# Editing a minibinder against an aromatic patch on a carbohydrate-binding protein

The surface this binder covered was made of loops, with tryptophans and a tyrosine set among a few polar side chains. It belongs to a carbohydrate-binding protein from an uncultured Microbacterium species, and the sequence used may be just one domain. All structures and binding outcomes here came from computer prediction, and none was measured in an experiment.

The target: MAVAPAALLVAQGSAFDPASVVVTGTFADGSTRALSADEYTVTGYDTATVGTRTATVSADASLTATDAAAVEATLAVEVLRAWAATQVYNTGEAAIHDGTRWVASWWTKNQKPGDVYGPWQQQITASDGTAVWTASRIFVAGDVVVSGDARYTAKWWTRGQTPGDANGPWKKIG

The starting binder, 75 residues long: QTLEDLRRIARSYESDEAMKEFVKEFVKLGKGSPAFDELMRAYKRKNPNEPDISDSDVDSLSDSQYDKLVEILKQ

Modelled complex:
């Protein structure tokens, strides 16, 4: 049994949405299929408190009685507060906005995430753990990103410079 | 990445305290970038009687030096 994605970023107070994942059963005969939401149970999906935790996705007993080869999978859950205009944010504090993580570079209030040069840095991570280049995120020498189909390392501190210019701050590495 | 790009960043901040925190991080992590070199040249031009800020000194800058760097970014 597998869940994809294996990690979710969600707003505080949000309920589990079955549409956010695909749960795949692997049966004893080696066959696979997507499970419907009434064929599994999610436990430990607690969004009342900000932070990271592990939820468990379990096949329902009717499947365990018939041939499910694996009956549990883990789902990592990161809970963030949604960005709010009235909330003060200090350096390093994160908010979810339009489905992605934004990290404040320093004290900010009433400044909506989105500006390339603003106080907010968008942080997106590829499935292999590599940072995805975003225009608002500061990168420093040696940092590795993916952008499009290629990987780059930063030659020096950079913000707002799209990878691809050989004379710019990014060196293509794959 | 130029001094003007640093100024765009600085203008997005609502206080001199926020700008100073940015400057503290930039002088620590931005060494070797073209923008760092431009900032140091601007500092020397505006403060000719001040000691140059060397690579070895960036971790020990005075509050007065940070204030002067912030003023350069506010231009």
């Amino acid at each position: 049994m597998a869940v994809a994605p294996a990690a979710l970023l969600v707003a505080q107070g949000s309920a589990f949405d079955p549409a956010s994942v695909v749960v795949t059963g692997t049966f004893a005969d080696g066959s696979t299929r997507a499970l419907s939401a009434d064929e599994y149970t999610v436990t430990g999906y607690d969004t009342a408190t900000v932070g990271t935790r592990t939820a468990t996705v379990s096949a329902d007993a009717s499947l365990t009685a018939t041939d499910a080869a694996a009956v549990e999978a883990t789902l990592a859950v990161e809970v963030l507060r949604a960005w709010a205009a009235t909330q003060v944010y200090n350096t390093g504090e994160a908010a979810i906005h339009d489905g992605t993580r934004w990290v404040a570079s320093w004290w900010t209030k009433n400044q909506k995430p989105g500006d390339v040069y603003g106080p907010w840095q968008q942080q997106i991570t590829a499935s292999d753990g590599t940072a995805v280049w975003t225009a608002s995120r500061i990168f420093v020498a040696g940092d590795v990103v993916v952008s499009g189909d290629a990987r780059y390392t930063a030659k020096w501190w950079t913000r707002g410079q799209t990878p691809g210019d050989a004379n710019g701050p990014w060196k293509k590495i794959g | 990445q130029t001094l003007e790009d640093l100024r765009r960043i600085a203008r997005s901040y609502e206080s001199d305290e926020a700008m100073k925190e940015f400057v503290k991080e930039f002088v620590k992590l931005g060494k070797g970038s073209p923008a760092f070199d431009e900032l140091m040249r601007a500092y020397k031009r505006k403060n000719p009687n001040e000691p140059d800020i060397s690579d070895s000194d960036v971790d020990s800058l005075s509050d007065s030096q940070y204030d002067k760097l912030v003023e350069i970014l506010k231009q």

The site comprised the target's W106, W107, Q111, D115, Y117, G118, V140, W156, W157, R159 and Q161. At each step, a script edited the running best, and the variant was compared with it.

## Step 1: F26→L

The binder's F26, in helix 2, rested against the target's W157. With leucine there, predicted binding was far weaker, and the binder had no reliable placement. Leucine is hydrophobic too, but it is smaller and lacks a flat ring, so the tryptophan may need an aromatic partner here. The starting design remained the running best.

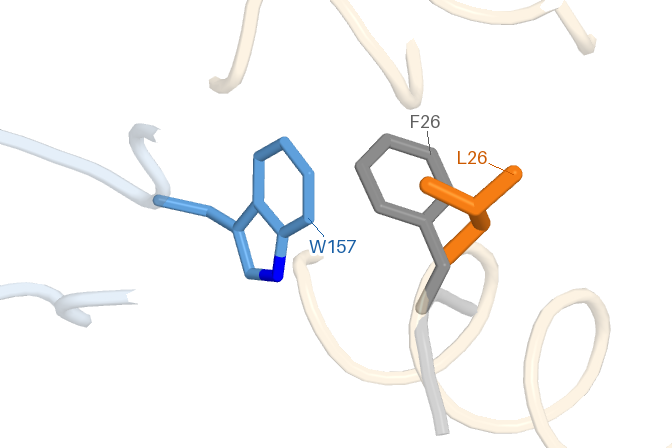
F26→L beside the target's W157, with the variant laid onto the earlier pose, the old side chain gray, the new one orange and target residues blue. These views use one predicted model apiece and draw its polar contacts as dashes; the description keeps to bonds found in a majority of the models.

## Step 2: E21→R + F22→W

Also in helix 2, the binder's E21 grazed the target's W106, while F22 lay against W106 and W157. The pair of edits was predicted to be very harmful and was dropped. No trustworthy pose emerged. The larger ring may have crowded the target's tryptophans, though the charge reversal could also have been responsible.

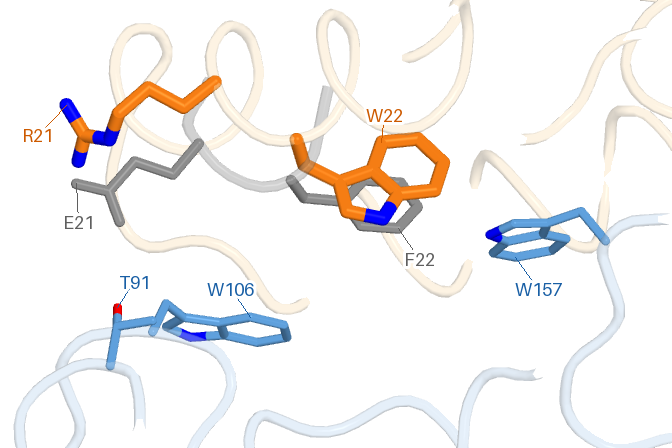
F22→W + E21→R near the target's T91, W106 and W157.

## Step 3: S12→H + I72→V

The binder's S12, in helix 1, touched the target's G118 and hydrogen-bonded to the backbone of Y117, while its own backbone bonded to Q111. I72, in helix 4, had no lasting contact with the target. The modelled interface improved, and both edits were carried forward.

H12 nestled against the target's W106, Y117 and G118, although the binder's F22 lost touch with W157. Histidine offers a small ring that can also hydrogen-bond, a plausible match for this mix of aromatic side chains and exposed backbone. V72 stayed off the interface, but the edits were not tested separately.

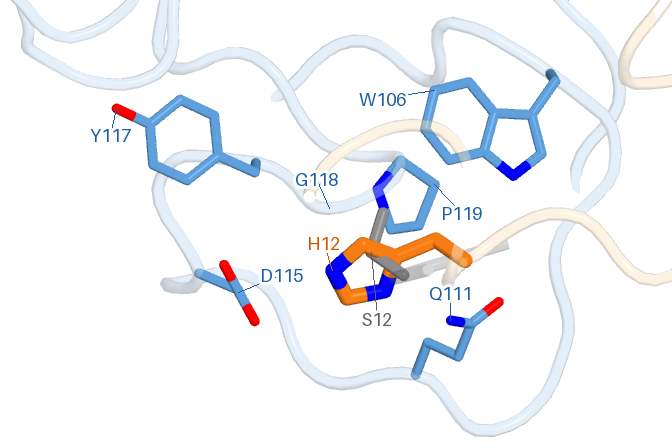
S12→H among the target's W106, Q111, D115, Y117, G118 and P119.

## Step 4: R8→F + H12→Y

In helix 1, the binder's R8 leaned on the target's Y117, and H12 met W106, Y117 and G118. This variant ranked worse and was set aside. Both new rings kept the partners of the residues they replaced, while the binder's D5 lost contact with Y117. Extra bulk may have shifted the helix, but the contacts did not reveal which edit was at fault.

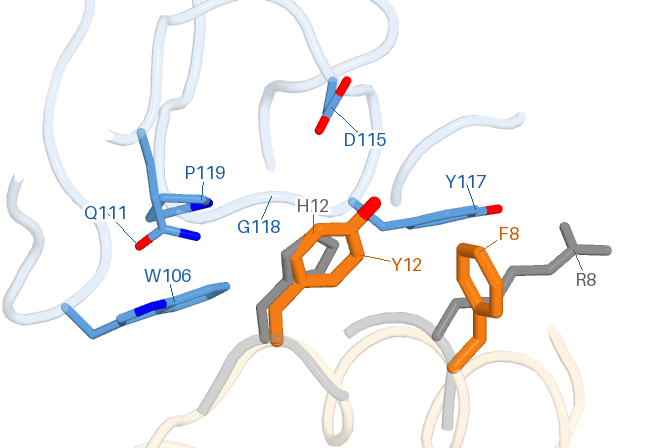
H12→Y + R8→F with the target's W106, Q111, D115, Y117, G118 and P119.

## Step 5: L29→D + G30→Y

Toward the end of helix 2, the binder's L29 sat against the target's V140, and G30 just brushed W157. The result was expected to be a much weaker binder, so the running best stood. Its position on the target became uncertain. Aspartate would put a charge against a nonpolar valine, and tyrosine would need room that glycine did not. Either could have been enough.

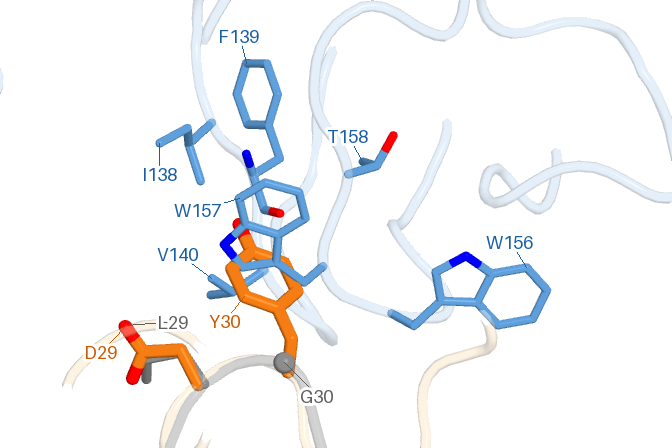
G30→Y + L29→D, laid onto the earlier pose, near the target's I138, F139, V140, W156, W157 and T158.

## Step 6: P34→V

The binder's P34, in helix 3, lay against the target's W156. Valine ranked far worse and was not kept. The binder no longer docked convincingly. Proline rings often stack well on tryptophan, and they also restrain the backbone, so valine probably gave up something that hydrophobicity alone could not replace.

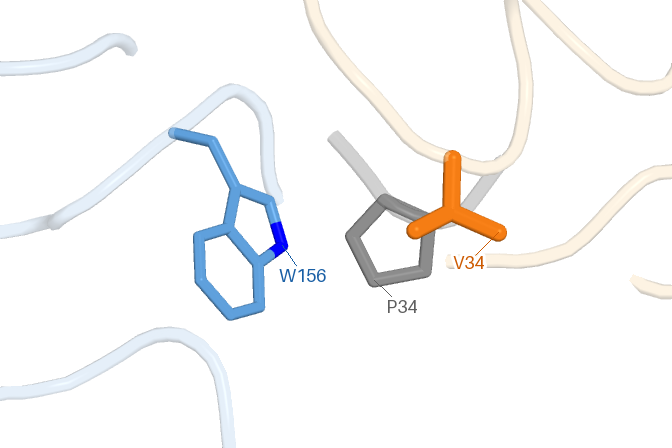
P34→V beside the target's W156.

## Step 7: Q1→S + I9→F

The binder's N-terminal Q1 had only a faint contact with the target's Q161 in the running best, whereas I9, in helix 1, was tucked among W106, Y117 and W157. Predicted binding became far weaker, and the edits were discarded. There was no dependable pose to inspect. A phenyl ring may have been too large for the space isoleucine filled, though the serine could not be ruled out.

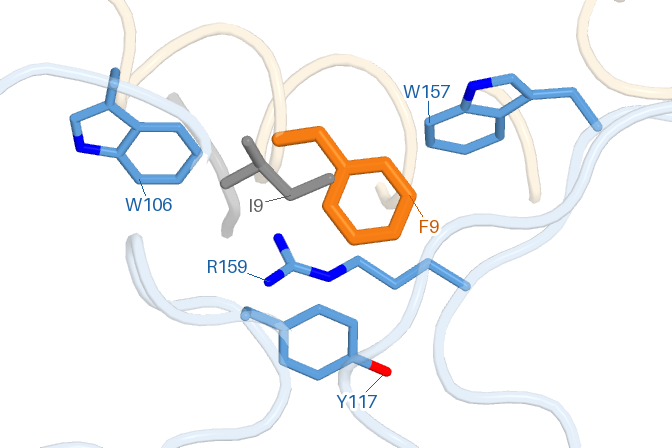
I9→F among the target's W106, Y117, W157 and R159.

## Step 8: I9→W + F26→G

These edits replaced the binder's I9, with its aromatic neighbors, and F26, which met the target's W157 from helix 2. The modelled interface deteriorated sharply, leaving the running best unchanged.

W9 reached the target's Y117, I138, W157 and R159 but not W106, and G26 scarcely met W157. The binder's F22 and L29 gained contact with W157, and Q1 with Q161, yet these additions did not compensate. Losing the ring at 26 could explain the result, as in step 1, and the bulk at 9 may have added to it.

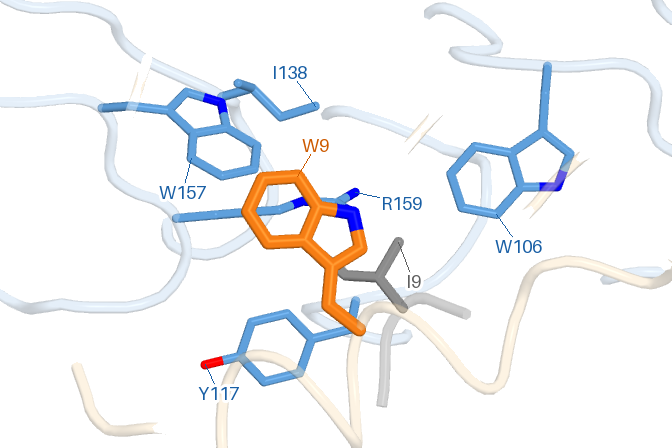
I9→W with the target's W106, Y117, I138, W157 and R159.

## Step 9: F26→M + P34→S

The binder's F26 and P34 each lay against a target tryptophan, W157 and W156 respectively. Replacing them together was predicted to be very harmful, and neither edit survived. The binder could not be placed with confidence. Flexible methionine and small, polar serine presumably made poor stand-ins for rigid rings, although their effects could not be separated.

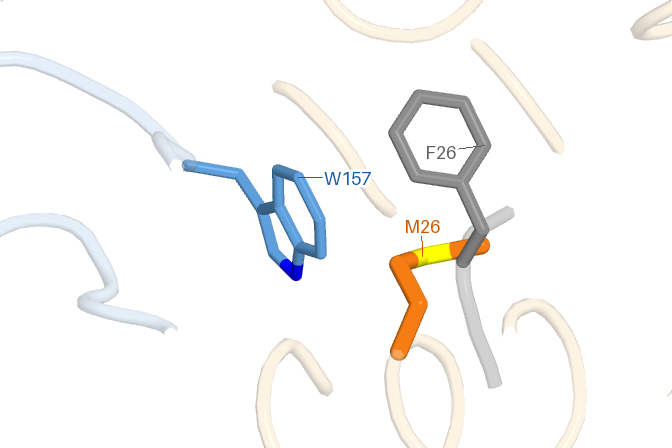
F26→M beside the target's W157.

## Step 10: R8→Q + Y13→M

The binder's R8 touched the target's Y117, and Y13, in the loop after helix 1, touched W106. Predicted binding was stronger, making this the new running best.

Q8 and M13 kept those same partners, and the gains appeared elsewhere. The binder's H12 added contact with the target's D115 and a bond from its backbone to Q111, while Q1 settled against Q161. Smaller side chains may have let helix 1 seat more closely, but neither edit could be credited alone.

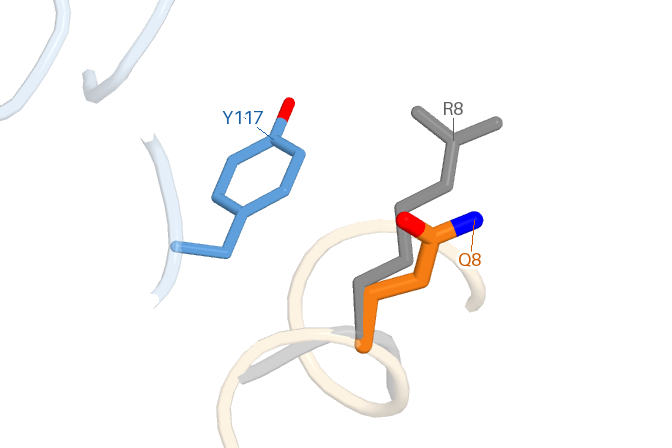
R8→Q beside the target's Y117.

## Step 11: Q1→D + P34→T

By this point the binder's Q1 touched the target's W157, R159 and Q161, with hydrogen bonds to the latter two. P34 still met W156. The variant ranked far worse and was abandoned. No credible binding arrangement was found. Since replacing the proline alone had been very costly, threonine was a likely cause, leaving the effect of aspartate unknown.

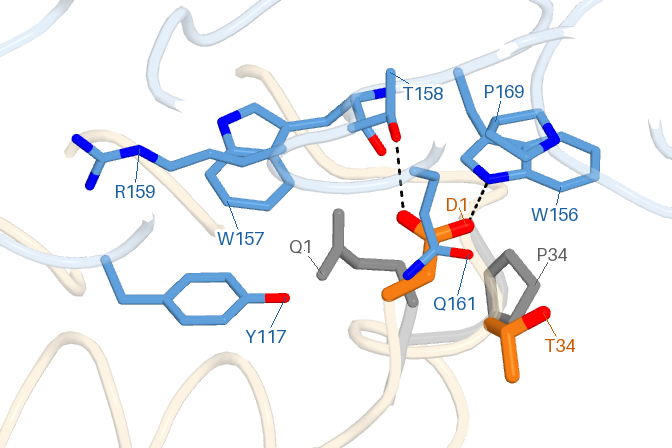
Q1→D + P34→T near the target's Y117, W156, W157, T158, R159, Q161 and P169.

## Step 12: H12→P

The binder's H12 contacted the target's W106, D115, Y117 and G118, and hydrogen-bonded to Q111, D115 and the Y117 backbone. With proline, the design was expected to be a far weaker binder, so histidine stayed. The predicted pose became unreliable. Proline cannot make histidine's side-chain hydrogen bonds, and its missing backbone NH may also have distorted the end of helix 1.

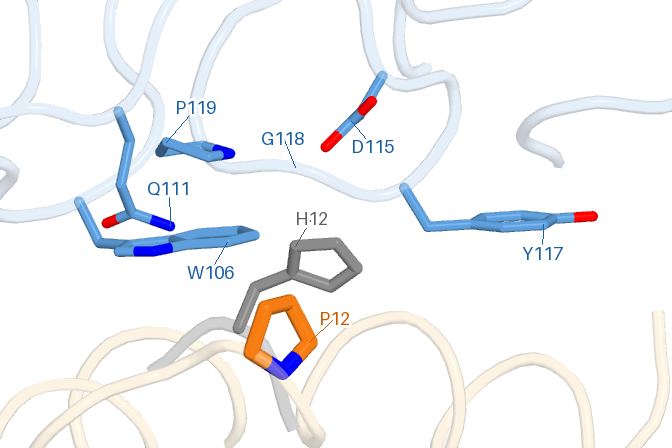
H12→P among the target's W106, Q111, D115, Y117, G118 and P119.

## Step 13: D5→R + L6→V

Early in helix 1, the binder's D5 touched the target's Y117, and L6 rested on W157. Together the edits were predicted to be harmless but no real help, and the running best was retained.

R5 hydrogen-bonded to Y117 and reached Q161, while the shorter V6 hardly touched W157. The binder's I9 gained the target's W157 and R159, and E14 gained Q111, but Q1 lost its hydrogen bonds and its contact with W157. The gains and losses may simply have cancelled.

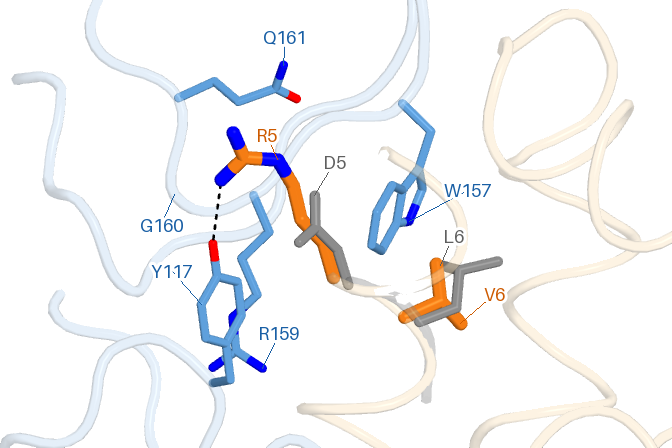
D5→R + L6→V with the target's Y117, W157, R159, G160 and Q161.

## Step 14: E21→D + F22→Y

In the running best, the binder's E21 made no consistent target contact, and F22 was again resting on the target's W157. The modelled interface deteriorated badly, and the pair was rejected. D21 stayed clear of the target, while Y22 only skimmed W157. The added hydroxyl may have been hard to accommodate, or aspartate, a poorer helix former than glutamate, may have unsettled helix 2.

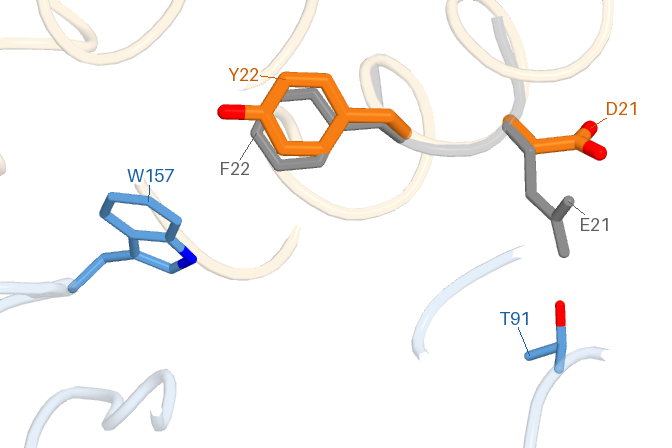
F22→Y + E21→D near the target's T91 and W157.

## Step 15: L6→I + G32→K

The binder's L6 lay against the target's W157, and G32, in the loop after helix 2, lightly touched W156. Predicted binding was weaker, so neither edit was adopted. I6 and K32 made much the same contacts, and the binder's I9 even gained W157. The contacts therefore did not explain the decline, though the loop may have needed glycine's flexibility.

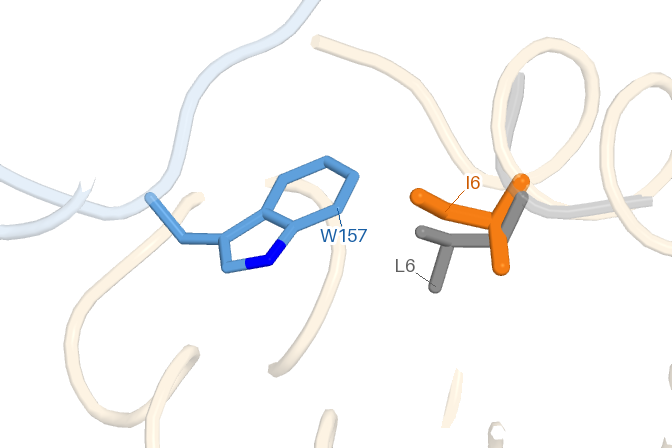
L6→I beside the target's W157.

## Step 16: D5→I

The binder's D5 placed a negative charge against the target's Y117. Isoleucine was predicted to be helpful and joined the running best.

I5 reached the target's Y117, W157 and Q161, and the binder's I9 gained W157 and R159. A nonpolar side chain probably suited these aromatic surfaces better than a carboxylate, which prefers water. The binder's Q1 lost its hydrogen bonds and its contact with W157, suggesting that these were dispensable.

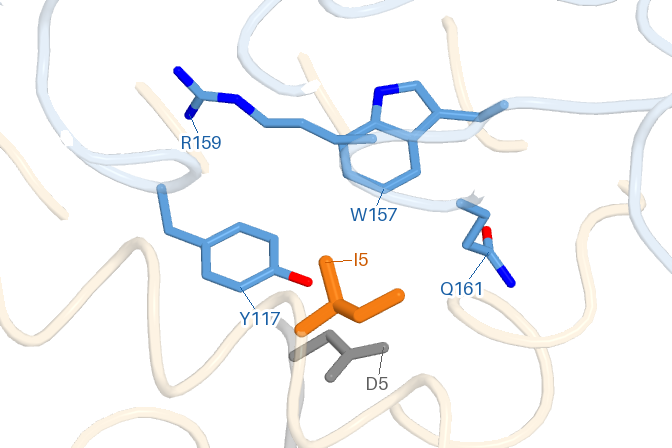
D5→I with the target's Y117, W157, R159 and Q161.

## What this target wants from a binder

The best design overall carried D5→I, R8→Q, S12→H, Y13→M and I72→V. It ranked far better than the start, and its interface was predicted with confidence.

Its sequence: QTLEILRQIARHMESDEAMKEFVKEFVKLGKGSPAFDELMRAYKRKNPNEPDISDSDVDSLSDSQYDKLVEVLKQ

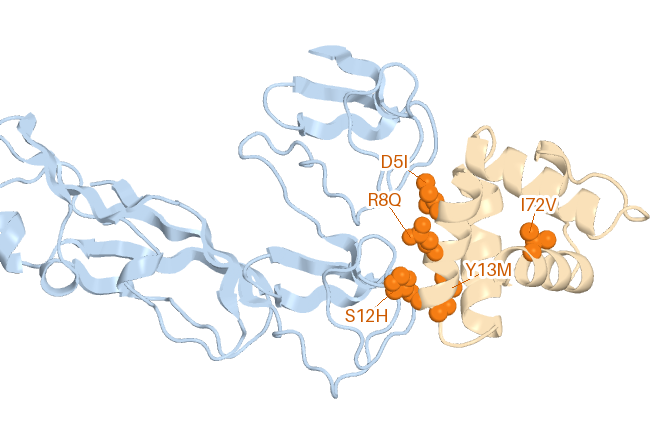
The whole final complex, with the target pale blue, the binder pale orange and side chains that differ from the start as orange spheres.

The predictions favored a compact, largely nonpolar face on the binder's helix 1, with I5, L6 and I9 covering the target's W157, and I5 and I9 also meeting Y117. Histidine at binder position 12 combined ring contacts with hydrogen bonding around the target's W106, Y117 and G118. Beside it, the binder's Q8 and M13 were favored as a pair over arginine and tyrosine.

The clearest predicted requirements were phenylalanine at binder position 26, against the target's W157, and proline at 34, against W156. At each, even a single hydrophobic replacement ranked far worse. The predictions also argued against proline at 12 and, less firmly because the edits came in pairs, against larger rings at 9, 12 and 22 or changing L29 and G30. On this aromatic surface, side chains that fitted the available space appeared to matter more than added rings.